The surface this binder covers lies on a STAS-like domain-containing protein from Burkholderiaceae, where strands, loops and helices meet. It is a mixed patch, with small polar residues sitting among aromatic, aliphatic and charged side chains.

The target sequence: MSAEALILSEVEMVRDDTAHAVTPPKGFYGTRSRAFEFRDQIEHLLDSEAQRIIIEFDGVSATQSFIDELLGVLIVHRGAETVRRLVFKGCSDDLKAIIGFVLNDRIEQLEDANAMRSRH

The starting design, a 70-residue minibinder: PPGLSRKQLHKLAIQLLKEQMGVSQEEAERLAQEILRGNPQQLPEGSPKAEQILRKYVRELAEERARARQ

Structure prediction before any mutation:
Amino acid sequence: MSAEALILSEVEMVRDDTAHAVTPPKGFYGTRSRAFEFRDQIEHLLDSEAQRIIIEFDGVSATQSFIDELLGVLIVHRGAETVRRLVFKGCSDDLKAIIGFVLNDRIEQLEDANAMRSRH
Amino acid sequence: PPGLSRKQLHKLAIQLLKEQMGVSQEEAERLAQEILRGNPQQLPEGSPKAEQILRKYVRELAEERARARQ
Repeated sequence: MSAEALILSEVEMVRDDTAHAVTPPKGFYGTRSRAFEFRDQIEHLLDSEAQRIIIEFDGVSATQSFIDELLGVLIVHRGAETVRRLVFKGCSDDLKAIIGFVLNDRIEQLEDANAMRSRH
Repeated sequence: PPGLSRKQLHKLAIQLLKEQMGVSQEEAERLAQEILRGNPQQLPEGSPKAEQILRKYVRELAEERARARQ
């Protein structure tokens, strides 16, 4: 199952008991440094008892560099299973494509690295 | 007219970095490669979007550097 399809299939679990959201202000996010503040917010929620973290992308456009620093680096450091705790809302079609590409690329990277380490 | 080729985007990135950030040609070339390497799938050749995204990216980077020098 692709990372994009997995992310979308989990949207139905976002109800009144979803506790926490990260909401970047509307606008364009180009550089990697723009992601640090929001990645810190996501990581604090991941360290809490929150079961789902909503990232609200309504009105947000971004580059692949920004999305990779926000989400790609996050899953490289914390593991691919972290994606199951994330819910992406309000994404444009362009942003969905960027998120899907970044997540798929980094998950494949992790799977390749783990497979090689397991053979030693 | 149509958008830029990959080679033209690289040249444009170098020019923008030198113009907006005052970096050397060598530093501009390194930064341009990092920008294009980080966004290869989102900067299709021949698309006006790619040029627009590149200009916004460099402007944002220049603003970040200017704030850091204060």

Every structure and outcome here is a model's prediction, untested at the bench. Each mutant is built from the best design so far, called the parent, and compared with it.

## Q41I

Introduced into the binder, Q41I gives a lower predicted affinity. It swaps a polar amide in the second helix for a branched hydrocarbon. Neither the starting design nor the mutant can be placed reliably on the target, so there are no contacts to explain the loss.

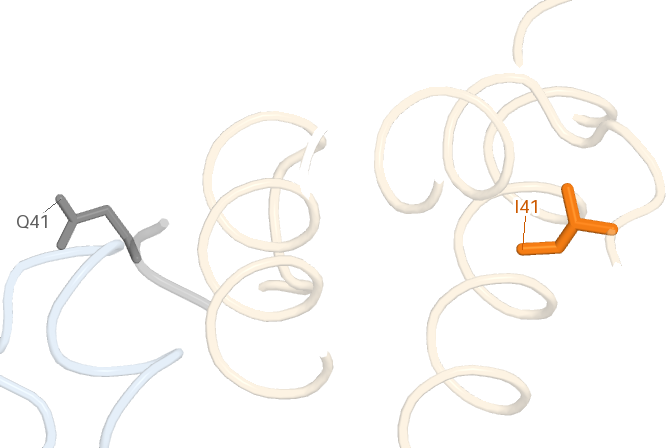
Q41I, with the old binder laid onto the new pose, the old side chain gray and the new one orange; target residues, blue in close-ups, are too distant to appear here. Each close-up shows one of several predicted models, with close polar atoms joined by dashes; the text counts only contacts that most of the models share.

## P40L

In silico, P40L should lower affinity for the target. Leucine gives the second helix a larger, more flexible side chain than proline, but the binding mode remains uncertain, and so does the reason for the drop.

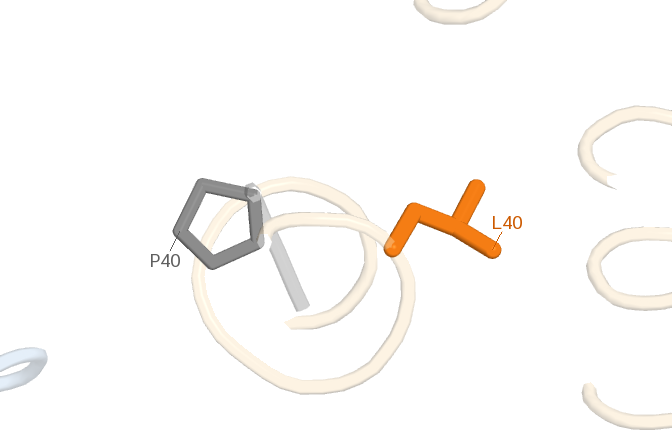
P40L, with the old binder laid onto the new pose and no target residue near enough to draw.

## N39F and L54I

With N39F and L54I, predicted binding weakens. The first puts an aromatic ring in the second helix, and the second reshapes a hydrophobic side chain in the third. There is still no dependable picture of the complex, and the two effects cannot be separated. The starting design remains the parent.

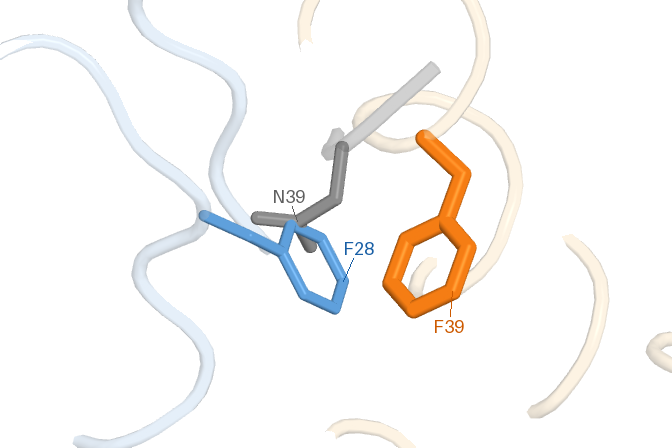
N39F and target F28, with the old binder laid onto the new pose.

## P44R

Modelled binding by the P44R mutant far surpasses that of the parent. The binder now takes up a defined position, yet the new arginine, in a loop, makes no lasting contact with the target. Removing proline's backbone constraint may let the neighbouring helices settle against the surface, though that is only an inference. P44R is carried forward.

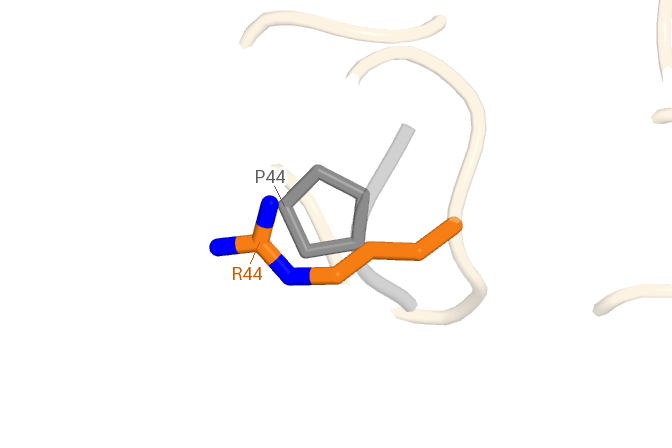
P44R, with no target residue close enough to show.

## N39G and Q42Y

The mutant carrying N39G and Q42Y is predicted to bind the target far worse. In the parent's second helix, N39 hydrogen-bonds to the backbone of target Q64 and S65 and to the S65 side chain. Binder Q42 bonds to the backbone of target A62 and Q64 while resting against T63 and I98.

Glycine only grazes target Q64, and tyrosine finds no stable partner. The binder also shifts, bringing its R37 near the like-charged target R32. Losing the amides that read the target's backbone probably explains the damage, though each mutation's share is unknown.

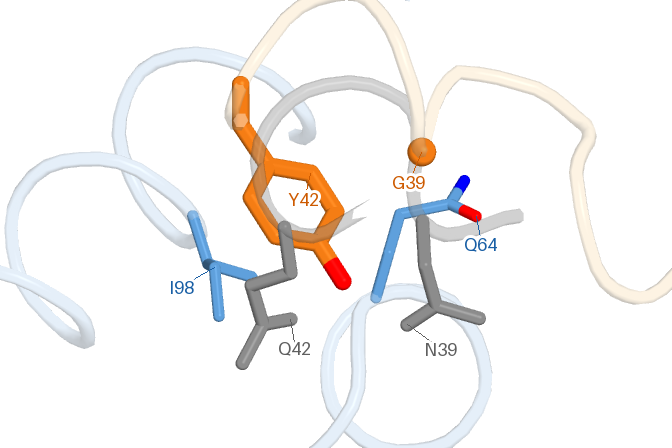
Q42Y and N39G with target Q64 and I98, the old binder laid onto the new pose.

## E64R

The prediction for E64R: a large setback. Binder E64, in the third helix, hydrogen-bonds to target T31 and S33 and lies against T31. Arginine keeps a bond to S33 but leaves T31 and ends up against the positively charged target R34. Lost contact and repulsion plausibly outweigh a new bond from the binder's G38 backbone to target S65.

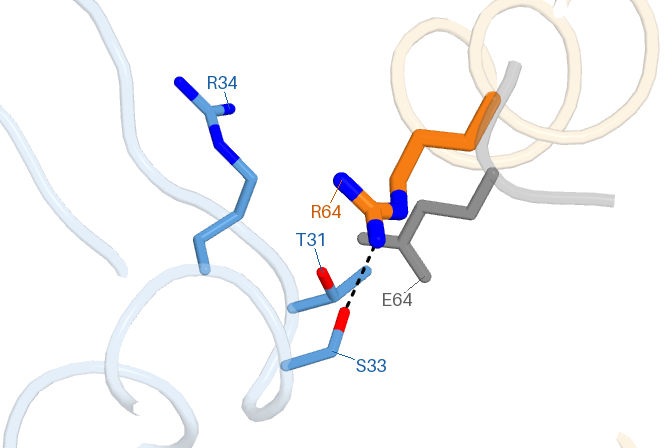
E64R beside target T31, S33 and R34.

## N39Q

Introduced into the binder, N39Q severely compromises predicted affinity. Glutamine keeps the amide that asparagine offers to target Q64 and S65, but holds it one carbon farther out, and the mutant has no clear binding mode. Bonds to a backbone demand precise geometry, so length seems to matter here as well as chemistry.

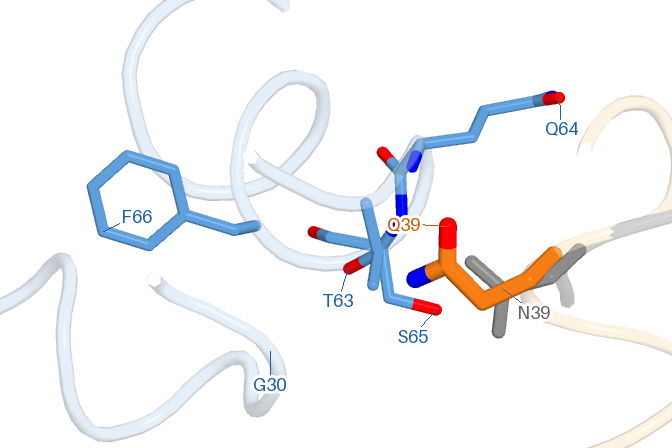
N39Q laid onto the parent's pose, with target G30, T63, Q64, S65 and F66.

## K7R and H10R

In silico, K7R and H10R together should raise affinity for the target. Both sit in the binder's first helix, and neither position holds a steady contact with the target before or after. The contacts do not explain the gain, and neither mutation can claim it alone. Both join P44R in the parent.

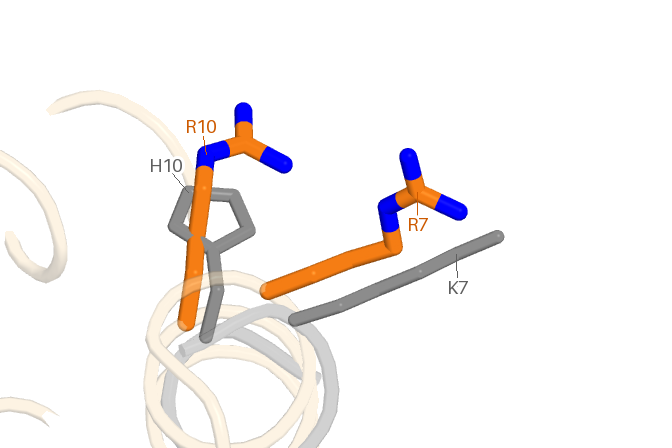
K7R and H10R, with no target residue within drawing range.

## E64S

With E64S, predicted binding weakens sharply, and the binder's position becomes uncertain. Serine can form hydrogen bonds, but it is probably too short to reach target T31 and S33 as glutamate does. Since it adds no positive charge, the result suggests that glutamate's own interactions matter, beyond any repulsion that arginine introduces.

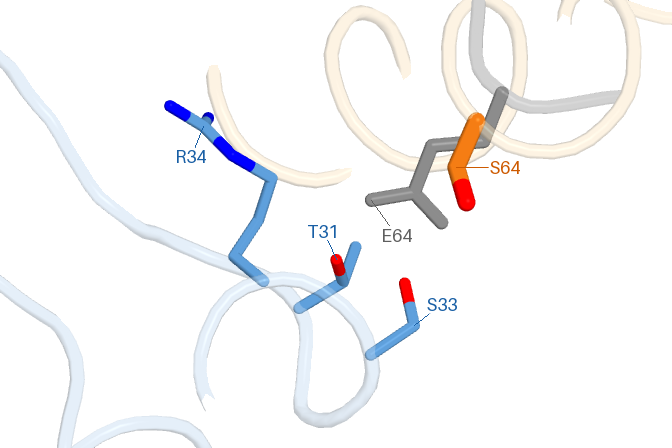
E64S laid onto the parent's pose, with target T31, S33 and R34.

## E60H

Computed binding by the E60H mutant trails far behind that of the parent. E60, in the binder's third helix, nestles against target Y29, G30, T31 and R34. It hydrogen-bonds to the G30 and T31 backbone and the T31 side chain, and forms a salt bridge with R34. Histidine has neither the shape nor the negative charge of a carboxylate, which may be why no reliable complex emerges.

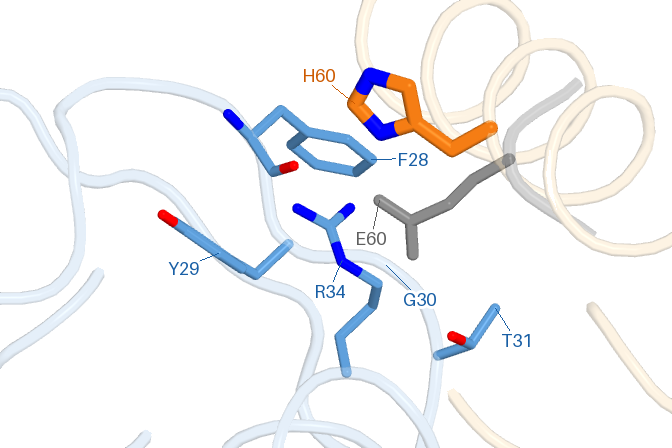
E60H among target F28, Y29, G30, T31 and R34.

## K49R and Y57N

The mutant with K49R and Y57N is expected to bind the target much worse. In the parent's third helix, K49 forms a salt bridge with target D94, and Y57 lies across target G30, T31 and T63. The mutant cannot be placed with confidence. Arginine preserves a charge while asparagine gives up a broad ring, making Y57N the likelier cause, but the pair does not prove it.

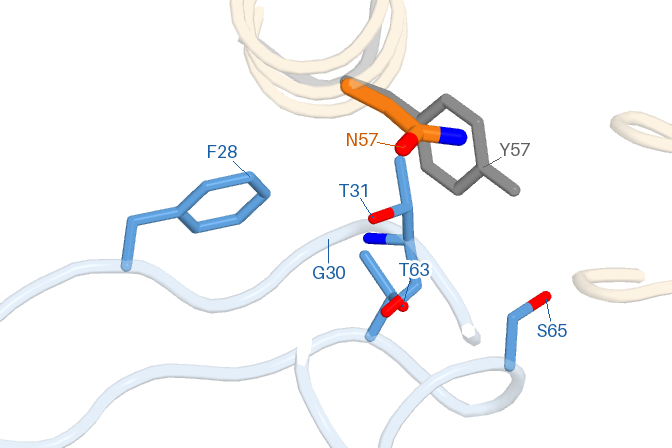
Y57N laid onto the parent's pose, with target F28, G30, T31, T63 and S65.

## P40R and L61S

The prediction for P40R with L61S: an improvement. In the second helix, P40 simply rests against target Q64. R40 bonds to Q64 through its backbone, lies along target F101 and forms a salt bridge with target D105. The backbones of binder G38 and Q41 also gain bonds to Q64. In the third helix, L61S reduces packing against target T31 to a glancing touch.

Replacing proline frees a backbone NH, and arginine can reach past an aromatic ring to an acid. That makes P40R an appealing explanation, although it is never tested alone. The earlier P40L also removed proline, but lacked the charge and was made in a parent with no settled binding mode. P40R and L61S are both carried forward.

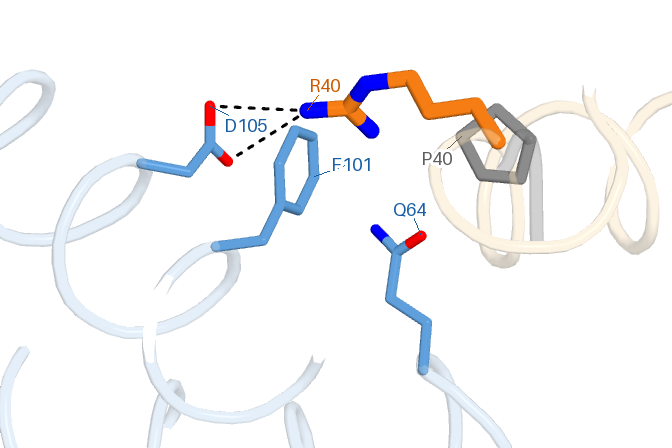
P40R with target Q64, F101 and D105.

## N39F and K49R

Introduced together, N39F and K49R give a much lower predicted affinity. The parent uses N39 to bond with target Q64 and S65, and K49 to pair with target D94, whereas the mutant has no well-defined placement. A phenyl ring cannot replace asparagine's hydrogen bonds, which fits the other losses at binder position 39. Still, K49R is present in this setback too and cannot be cleared.

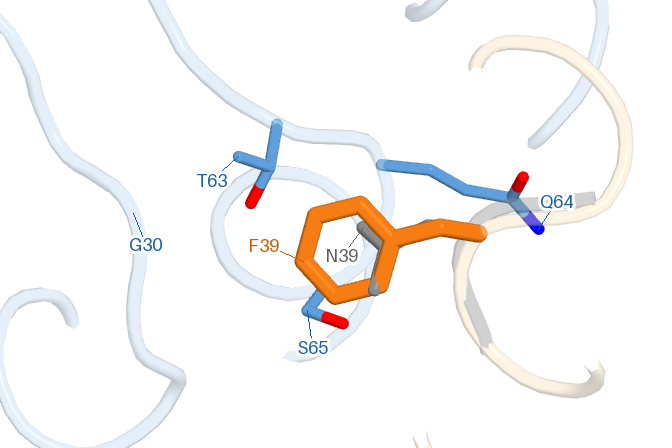
N39F laid onto the parent's pose, with target G30, T63, Q64 and S65.

## K56V

In silico, K56V should leave affinity about the same. Lysine and valine both lean on target F28 from the third helix, suggesting that hydrocarbon contact matters more here than charge. Binder Q52 and I53 gain contact with F28, and binder Q42 with target Q64. Meanwhile, binder Y57 loses its packing against target G30 and T31, and binder E60 its bond to the T31 side chain. These changes may cancel out, and the parent keeps K56.

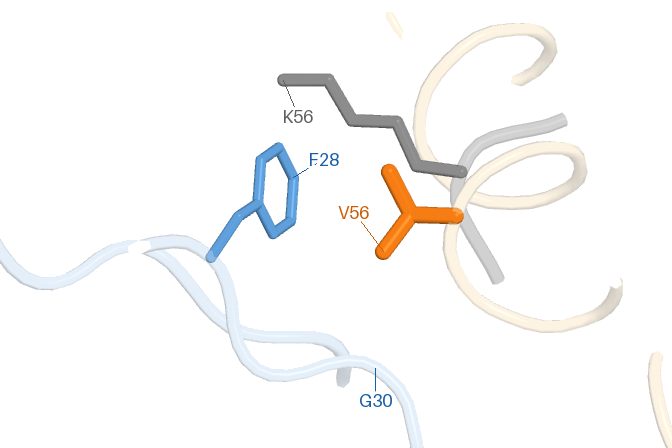
K56V next to target F28 and G30.

## S61N

With S61N, modelled binding weakens greatly. Both side chains only brush target T31, and binder Y57 loses its contact with that residue. But K56V loses the same contact at no net cost, and earlier parents accommodate a bulky leucine at position 61. Neither the contacts nor size alone explains the drop.

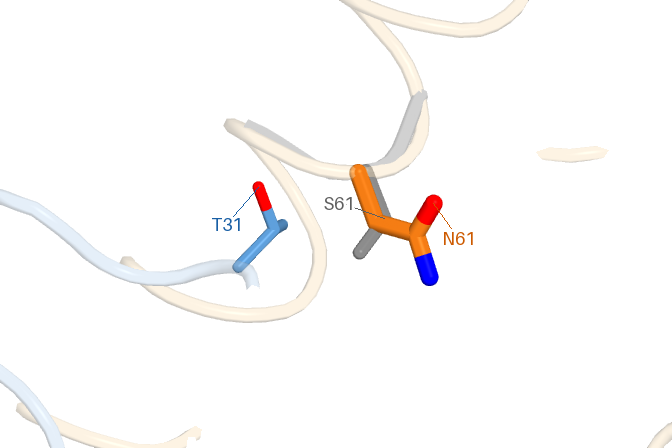
S61N beside target T31.

## E64H

Predicted binding by the E64H mutant falls far short of the parent's. Histidine merely skims target S33 and R34, giving up glutamate's bonds to T31 and S33. The second helix suffers too: binder G38 and R40 lose their backbone bonds to target Q64, and R40 its salt bridge with target D105. Glutamate here may help seat the whole binder.

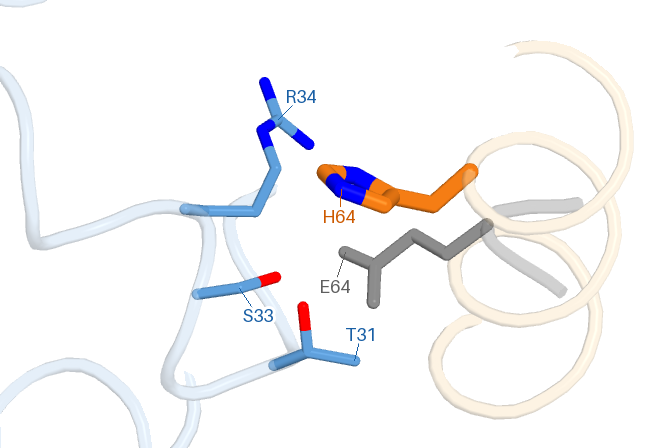
E64H with target T31, S33 and R34.

## R37S and E60D

The mutant combining R37S and E60D is predicted to bind the target far worse, and its placement is unresolved. R37, in the binder's second helix, has no regular target partner, while binder E60 engages target G30, T31 and R34. Aspartate keeps the charge but is one carbon shorter, so it may fail to reach them. A contribution from R37S remains possible.

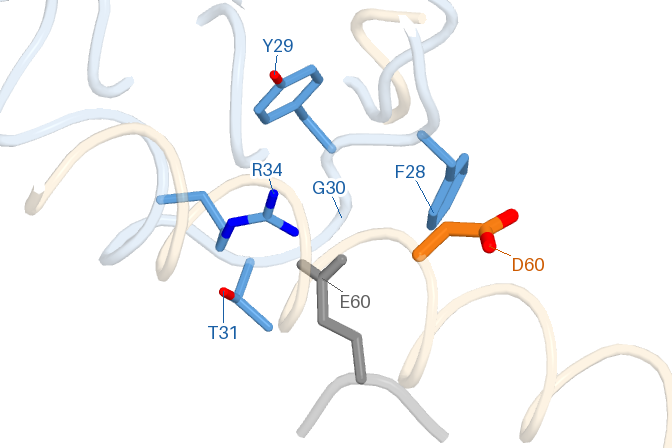
E60D laid onto the parent's pose, with target F28, Y29, G30, T31 and R34.

## E60R

The prediction for E60R: a major setback, with no trustworthy binding mode. Arginine cannot accept hydrogen bonds from the target's G30 and T31 backbone as glutamate can, and it would face target R34 with a like charge. Alongside the histidine and aspartate mutants, this points to a need for a carboxylate at glutamate's reach.

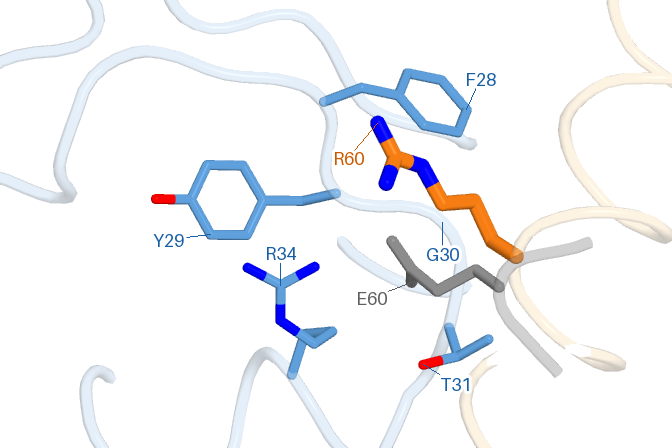
E60R with target F28, Y29, G30, T31 and R34.

## N39D and Q41P

Introduced into the binder, N39D and Q41P give a greatly reduced predicted affinity and leave the complex undefined. Aspartate resembles asparagine but lacks its hydrogen-bond donor, which could upset the bonds to target Q64 and S65. Binder Q41 touches target F101 and bonds to Q64 through its backbone, where proline would remove the NH and might distort the helix. Either mutation could be responsible.

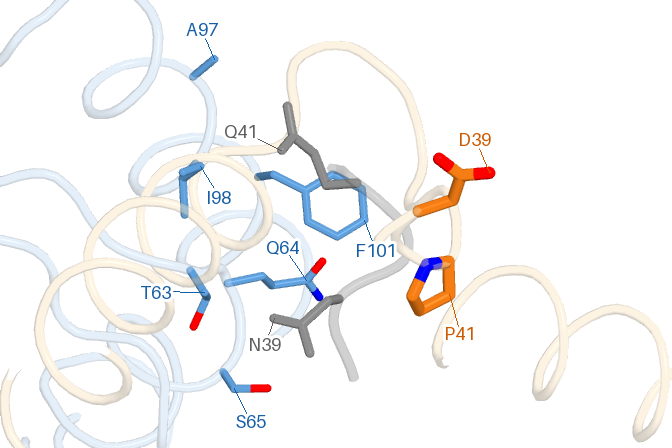
Q41P and N39D laid onto the parent's pose, with target T63, Q64, S65, A97, I98 and F101.

## What this target wants from a binder

The best design carries K7R, H10R, P40R, P44R and L61S. It is predicted to bind far better than the starting design, with a confidently modelled interface.

Its sequence: PPGLSRRQLRKLAIQLLKEQMGVSQEEAERLAQEILRGNRQQLREGSPKAEQILRKYVRESAEERARARQ

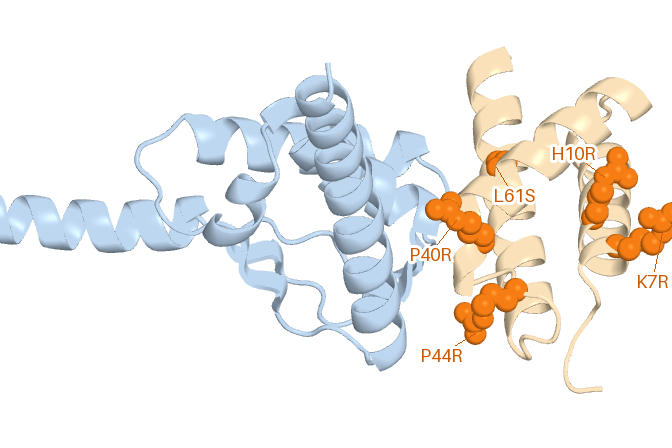
The final complex, with the target pale blue, the binder pale orange and the side chains that differ from the start as orange spheres.

The predictions favor two anchoring regions, both built on hydrogen bonds to the target's backbone. In the binder's second helix, that means asparagine at 39 and glutamine at 42, facing target A62 through S65. Around them, the backbone at binder positions 38, 40 and 41 should be free to bond with target Q64. Arginine at 40 appears well suited to crossing target F101 and reaching D105.

In the third helix, the predictions favor glutamate at both 60 and 64, the first for target G30, T31 and R34, the second for T31 and S33. Binder Y57 supplies aromatic packing and K49 pairs with target D94, though neither is tested alone. Position 56 accepts lysine or valine against target F28. Away from direct contact, arginine is favored over proline at binder position 44, as is the arginine pair at 7 and 10.

The changes to avoid are a positive charge at binder positions 60 or 64, near target R34, asparagine at 61, and probably proline at 41. Even conservative swaps are risky at the anchors: at position 39, one extra carbon is enough for a large predicted loss of binding.